Design review of a minibinder against a ToxN/AbiQ family toxin

The target was a bacterial ToxN/AbiQ family toxin from a type III toxin-antitoxin system: MKFYNIKDEYINYLKKYDAKVADNKKGKRPYVGVVLEIEGIKYYTPFTLPKEKHRKMKNTKDFRKINQGIYGAINFNNMIPVVDSALLLIDIDAMEDSKYQRLLQNQYKCIKADREQIQLTAKRLRDTLFKKNEQLNGNDRRIKERCCDLSLLEEVSKHYDNH

The starting design was a minibinder of 82 residues: MSYYYDNLTPEQRKRHDRLEALVELILEDLKNIPKDNYDLAEAIAKHYYENPKEKYKKAAGELLDSPPITADEILFVLMSND

The predicted pose of the binder on its target:
């Protein structure tokens, strides 16, 4: 797993189909991936700057704290499939903003140590979101309502390079 | 329904910003943190209405009087990565 920015063109393409796709912050929103690969489809998940709220929140199917929230959280509710052509590798060591560089280094160390649980979270979430609505309990239904429509986004992502 | 900050109208953005400030104040005062984030959102909403304080009213302003604050709005603010 590595850190990436995603090209604005690709994010805007996905947002045409699903408004729940996270705003790209002018190409500056950081993503971690590959968190899950299924049949050649590669998933990436945005993560946050730390805020005090993260220390009080709990891990769920669609939300996972980084170092108990000290370094923010991984927003699996905004997990999306991303084609390789849309990825921009973040070179942490080459960053000039030393404060942001240090934050990313700390987040990377924690995420690397938590890799297996992050990958398991991504898989469990996708499995839940692909269930029929009648198979969802009330909590899973709320989770599905706030997450990206992964079945739709998988389908439209396959056509991005020929769009 | 979820709030997507960049797809919000200017008025909805003001409401989101006010609610975010209020949530931060209430989180400082909550003593018992529930086990899941929806229950946390419900606890924050309940605390606001059951524990009137000048600092909460000042943060909320008039924008949060109509419509009333809901647990779903608070959950959206909690889950926001902005």
């Amino acid at each position: 797993m590595k850190f990436y920015n995603i090209k604005d063109e690709y994010i805007n393409y996905l947002k045409k189909y699903d408004a729940k796709v996270a705003d790209n912050k002018k190409g500056k929103r950081p993503y971690v991936g590959v968190v899950l690969e299924i049949e050649g489809i590669k998933y990436y998940t945005p993560f946050t700057l730390p805020k005090e709220k993260h220390r009080k929140m709990k891990n769920t199917k669609d939300f996972r704290k980084i170092n108990q929230g000290i370094y923010g959280a991984i927003n699996f509710n905004n997990m999306i499939p991303v084609v390789d052509s849309a990825l921009l590798l973040i070179d942490i060591d080459a960053m000039e903003d030393s404060k942001y560089q240090r934050l990313l280094q700390n987040q990377y160390k924690c995420i690397k140590a938590d890799r297996e649980q992050i990958q398991l979270t991504a898989k469990r979430l996708r499995d839940t979101l692909f269930k029929k609505n009648e198979q969802l309990n009330g909590n899973d239904r709320r989770i599905k309502e706030r997450c990206c429509d992964l079945s739709l986004l998988e389908e439209v992502s396959k056509h991005y390079d020929n769009h | 329904m979820s709030y997507y900050y960049d797809n919000l109208t200017p008025e909805q953005r003001k409401r989101h910003d006010r609610l975010e400030a209020l949530v931060e104040l209430i989180l400082e005062d909550l003593k018992n943190i529930p086990k899941d984030n929806y229950d946390l959102a419900e606890a924050i909403a309940k605390h606001y209405y059951e524990n009137p304080k000048e600092k909460y009213k000042k943060a909320a302003g008039e924008l949060l009087d109509s419509p009333p604050i809901t647990a779903d709005e608070i959950l959206f603010v909690l889950m926001s990565n902005d």

The site was rich in lysine and arginine. Along one side ran the target's stretch from Lys51 to Phe63, in which Met57 and Phe63 offered nonpolar surface. Binder Leu27, in helix 1, lay against target Lys53 and Lys56, while binder Ile33 and Asn37 covered target Lys56 to Lys58. In the binder's helix 4, Leu78 rested on target Met57, and Met79 on target Phe63, Asn77 and Arg146. The binder ended at Asp82, which paired with target Lys25 and Arg29.

All structures and binding outcomes here were computed, and none was measured in an experiment. Each trial was made from the best design so far, called the reference, and compared with it.

Trial 1 made the change L78H. Once it was introduced, the design became a far weaker binder in the prediction. Binder Leu78 had laid its side chain on target Met57 while its backbone hydrogen-bonded to target Lys53. The histidine variant could not be placed reliably on the target, so there were no new contacts to inspect. A polar ring was probably a poor substitute for leucine against a methionine. The starting design remained the reference.

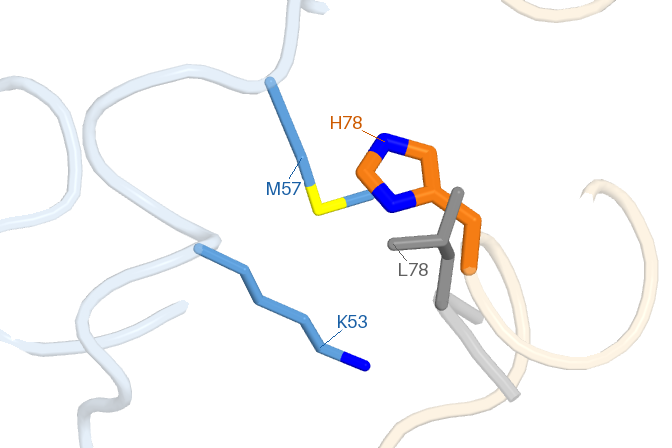
L78H is shown near target Lys53 and Met57, with the old side chain in gray, the new one in orange and the target's residues in blue. Here and below, any dashes link polar atoms that lie close in one sampled model; a bond that most other predictions lack is treated as absent in the text.

Trial 2 combined E20I and K35H. For this binder, the pair was predicted to be roughly binding-neutral. Binder Glu20, in helix 1, had formed a salt bridge with target Lys51, and isoleucine found no lasting contact in its place. Loop position 35 only grazed target Lys58, whether it held lysine or histidine. The salt bridge therefore seemed dispensable, as exposed ion pairs often are when water competes for both charges. Neither change was kept.

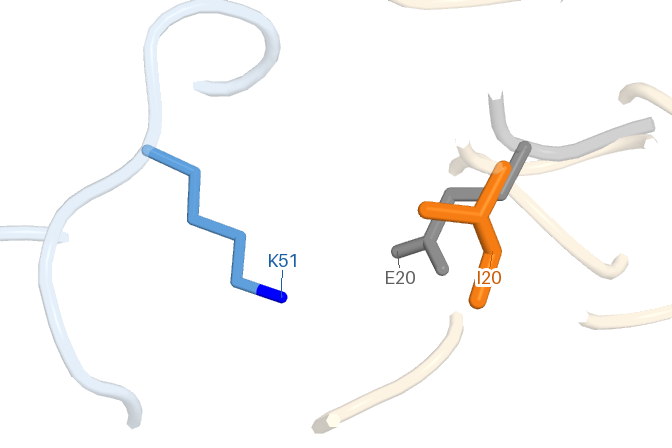
E20I is shown beside target Lys51.

Trial 3 paired S2Y with P34Q. According to the prediction, these changes likely disfavored complex formation, and heavily. Both lay in binder loops, where Ser2 had made no lasting contact and Pro34 had only brushed target Lys58. The variant had no dependable bound arrangement, and the old contacts did not explain why. Proline restricts the backbone and may have shaped the loop leading into helix 2, but its loss was not tested alone. The reference stood.

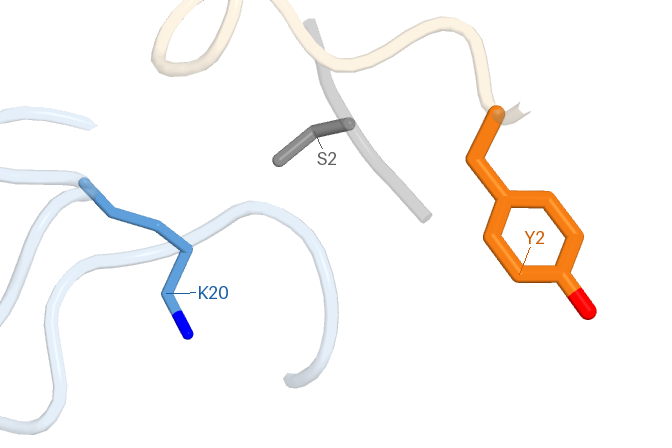
S2Y is shown near target Lys20, with the variant laid onto the earlier design's pose.

Trial 4 introduced M1D and E24D. Should they be adopted, the prediction ran, the target would be held more tightly. The binder's first residue had no settled contact in either form. In helix 1, Glu24 had also lacked a partner, whereas the shorter Asp24 lightly touched target Glu52 and Lys53.

More happened further along the binder. Ile33 moved from target Lys56 to Lys58, where it packed and made a backbone hydrogen bond, and binder Asp36 settled against target Asn139. Binder Leu27 gave up its backbone bond to target Lys56, and binder Asn37 its packing on target Met57. This rearrangement may have supplied the gain, though the trial could not assign it to either change. Both were carried into the new reference.

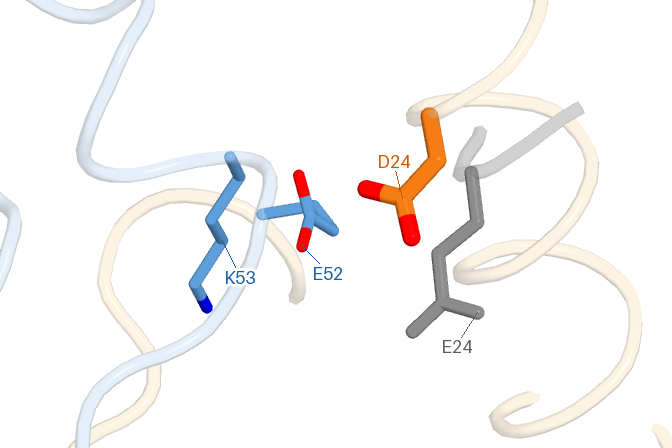
E24D is shown with target Glu52 and Lys53.

Trial 5 combined I33P and N81P. In this variant, the modelled interaction with the target was weakened. Binder Pro33 lost the packing and the backbone hydrogen bond that isoleucine had made with target Lys58, plausibly because proline has a shorter reach and no amide hydrogen. In the binder's tail, Pro81 gave up asparagine's side-chain bonds to target Arg29 and Asn78, but kept the backbone bond to Arg29 and lay against both Arg29 and Asn75. Gains elsewhere, including a backbone bond from binder Met79 to target Asn77, did not rescue the pair, and it was dropped.

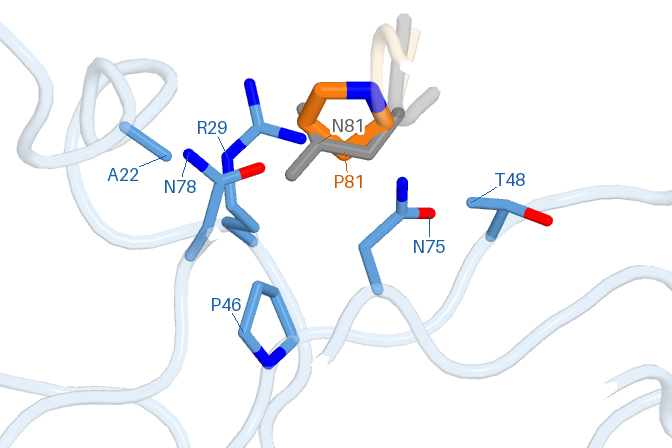
N81P is shown among target residues including Arg29, Asn75 and Asn78.

Trial 7 is described below in its turn; trial 6 changed the binder's N-terminal loop through Y4R and D6S. With these, predicted binding came out about equal to the reference. Binder Tyr4 had skimmed target Ala19 and Lys20, and arginine skimmed only Ala19. Serine at position 6 removed a negative charge that had sat close to target Asp23, but formed no contact of its own. Relieving that repulsion brought no evident benefit in this pairing, which suggested a peripheral role for the loop. The reference was retained.

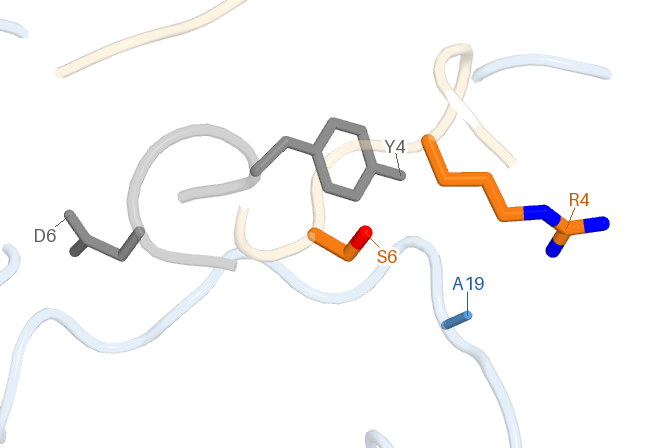
D6S and Y4R are shown near target Ala19, with the old binder laid onto the new pose.

Trial 7 tested D24S. Once serine was in place, the design became a weaker predicted binder. The light touch of binder Asp24 on target Glu52 and Lys53 disappeared. Binder Ile33 returned to target Lys56 and lost its backbone bond to Lys58, and binder Asp36 left target Asn139, partly reversing the rearrangement of trial 4. Aspartate at position 24 thus appeared to help seat the binder, perhaps through a short acidic side chain near target Lys53. It stayed in the reference.

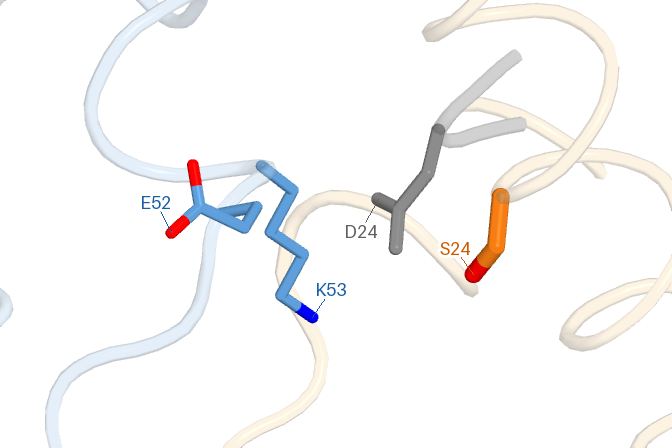
D24S is shown with target Glu52 and Lys53.

Trial 8 placed N37H in helix 2. For this binder, the change was computed to help binding. In the reference, binder Asn37 had made only glancing contact with the target around Met57 and Phe63. Histidine packed against target Met57, Thr60 and Phe63 and hydrogen-bonded to the backbone of Lys58, while binder Lys35 also came to rest on that lysine. The imidazole ring seemed to suit a spot that offered both nonpolar surface and a backbone partner. N37H was carried forward.

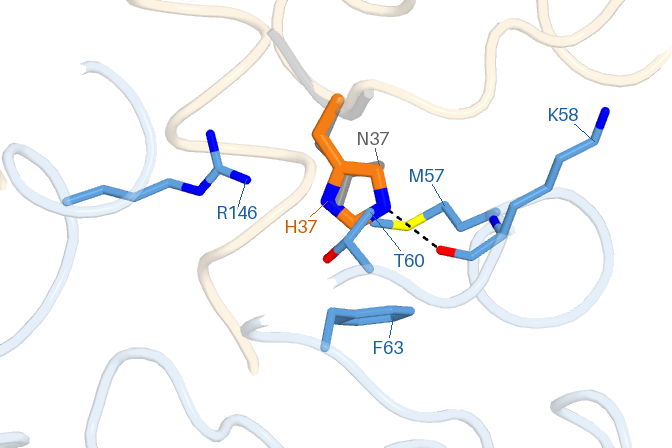
N37H is shown with target Met57, Lys58, Thr60, Phe63 and Arg146.

Trial 9 revisited that position with H37Y. As modelled, the change likely disfavored complex formation. Tyrosine kept the histidine's contacts and also pressed on target Lys58 and Arg146. However, binder Met79 lost its packing on target Phe63, and binder Asp82 its salt bridge with target Lys25. The larger ring may have won its local contacts at the expense of the binder's C-terminal grip. His37 was kept.

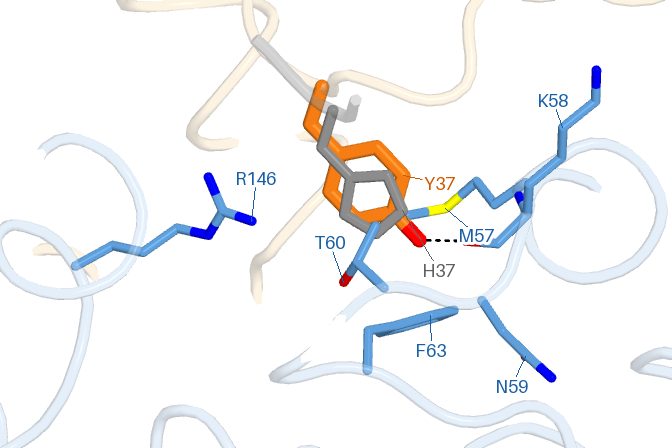
H37Y is shown with target Met57 to Thr60, Phe63 and Arg146.

Trial 10 joined D24Q and I33K. Were they adopted, the target would be expected to be held far more weakly. Binder Asp24 had lain near target Glu52 and Lys53, and binder Ile33 against target Lys58. No trustworthy complex emerged for the variant. A new lysine beside the target's lysines may have been repelled, and replacing Asp24 had already been costly in trial 7, so either change could have contributed. Both were discarded.

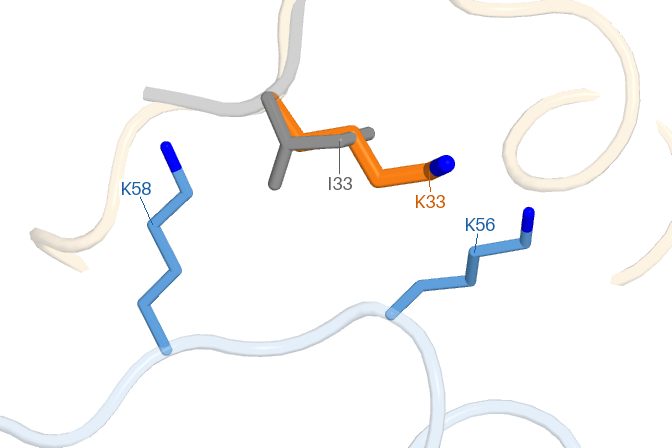
I33K is shown near target Lys56 and Lys58, with the variant laid onto the earlier design's pose.

Trial 11 brought in N32D and D39Q. In this variant, the predicted interaction with the target was strengthened. Binder loop position 32 had no stable partner before or after. In helix 2, Asp39 had formed a salt bridge with target Arg142, whereas glutamine merely grazed target Asn139, and binder Asp36 lost its own bridge to Arg142 as well. The contacts did not explain the improvement. The two changes entered the reference together.

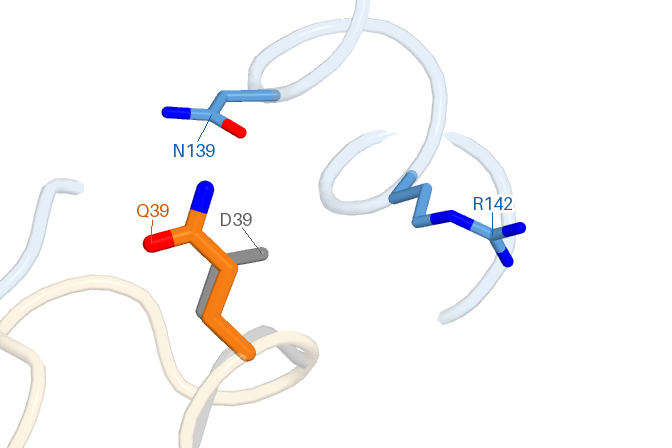
D39Q is shown with target Asn139 and Arg142.

Trial 12 made the single change D36A. With it, computed binding came out far weaker than for the reference. Binder Asp36, in the loop just before helix 2, had leaned on target Asn139, and the alanine variant could not be positioned with confidence. That modest contact seemed too little to account for such a loss. A polar side chain at the start of a helix can stabilize it through hydrogen bonding, which alanine's cannot, so the cause may have been partly structural. Asp36 stayed.

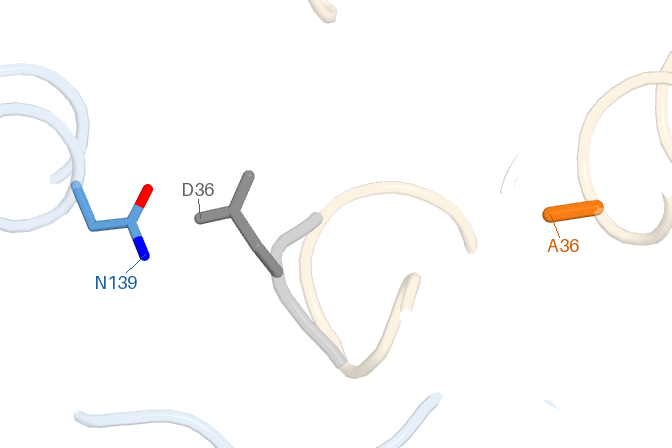
D36A is shown near target Asn139, with the variant laid onto the earlier design's pose.

Trial 13 tried N81P alone. Once it was introduced, the design became a tighter binder in the model. Binder Pro81 again surrendered the side-chain hydrogen bonds to target Arg29 and Asn78 and kept the backbone bond to Arg29, this time nestling against Arg29, Asn75 and Asn78. Binder Met79 again gained a backbone bond to target Asn77. Proline probably stiffened the tail in a shape that fitted the site. This pointed to I33P as the likelier liability in trial 5, although the reference had changed in between. N81P was adopted.

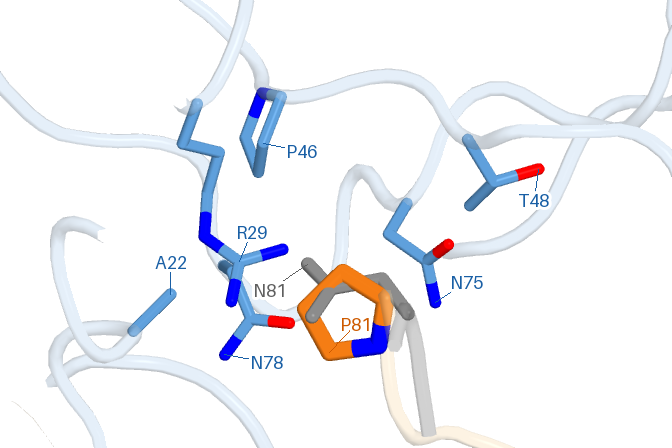
N81P is shown with target Ala22, Arg29, Pro46, Thr48, Asn75 and Asn78.

Trial 14 combined D36H and Q39S. For this binder, they were about neutral for predicted binding. Binder Asp36 by now only brushed target Asn139, whereas histidine packed against it and formed a hydrogen bond. Binder Ser39 lost glutamine's faint contact with the same residue, and binder Lys35 no longer rested on target Lys58. Gains and losses may have cancelled. Position 36 evidently did not require a negative charge in this setting, but the reference was left as it was.

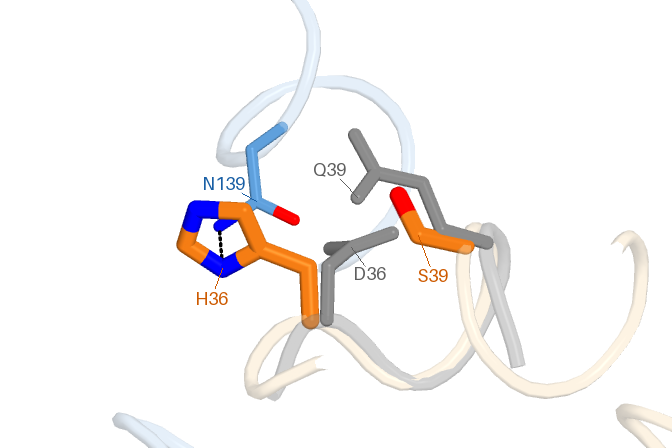
D36H and Q39S are shown beside target Asn139.

Trial 15 put L27Y into helix 1. By the prediction, it likely disfavored complex formation by a wide margin. Tyrosine still lay on target Lys53 and Lys56 and added hydrogen bonds involving both. Yet binder Ile33 shifted its packing from target Lys58 to Lys56, and binder Leu78 lost its backbone bond to target Lys53. As with Tyr37, added bulk seemed to disturb more valuable contacts elsewhere. Leu27 was retained.

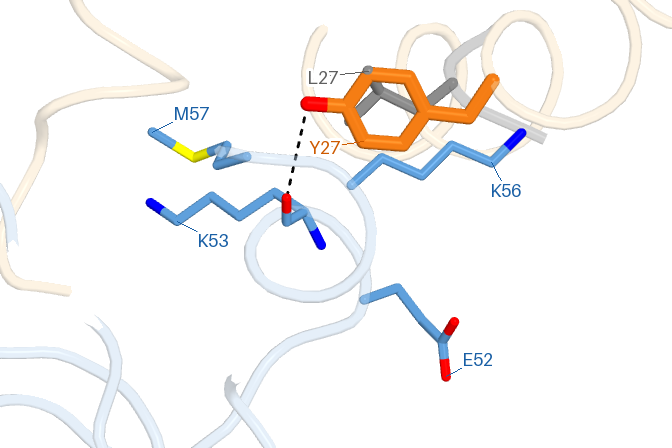
L27Y is shown with target Glu52, Lys53, Lys56 and Met57.

The best design overall came from trial 13, carried M1D, E24D, N32D, N37H, D39Q and N81P, and had a confidently modelled interface. It was predicted to bind far better than the start: DSYYYDNLTPEQRKRHDRLEALVDLILEDLKDIPKDHYQLAEAIAKHYYENPKEKYKKAAGELLDSPPITADEILFVLMSPD

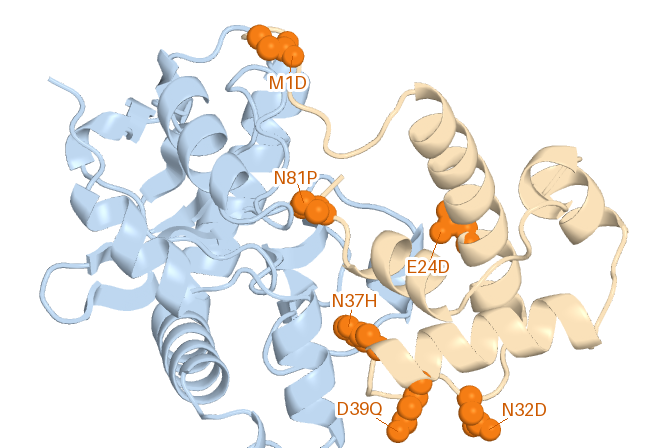
The whole final complex is shown with the target in pale blue, the binder in pale orange and the side chains that differ from the start as orange spheres.

Taken together, the predictions favored a binder that covered the target's Lys53 to Phe63 stretch with side chains of moderate size. That meant leucine at binder positions 27 and 78, isoleucine at 33 against target Lys58, and at 37 a histidine able both to pack and to hydrogen-bond. They also favored proline at 81, within a C-terminal segment that bonded extensively through its backbone. There, binder Met79 supplied nonpolar packing and Asp82 paired with target Lys25 and Arg29, though neither was varied. At the edges, they preferred aspartate at binder position 24 and a polar side chain at 36.

The predictions argued against tyrosine at binder positions 27 and 37, histidine at 78, serine at 24 and alanine at 36. Less certainly, because the changes came in pairs, they argued against replacing Ile33 or Pro34. Despite the site's positive charge, the salt bridges from binder positions 20 and 39 appeared expendable, and extra local contacts were not favored when they came with a looser hold by helix 4 and the tail.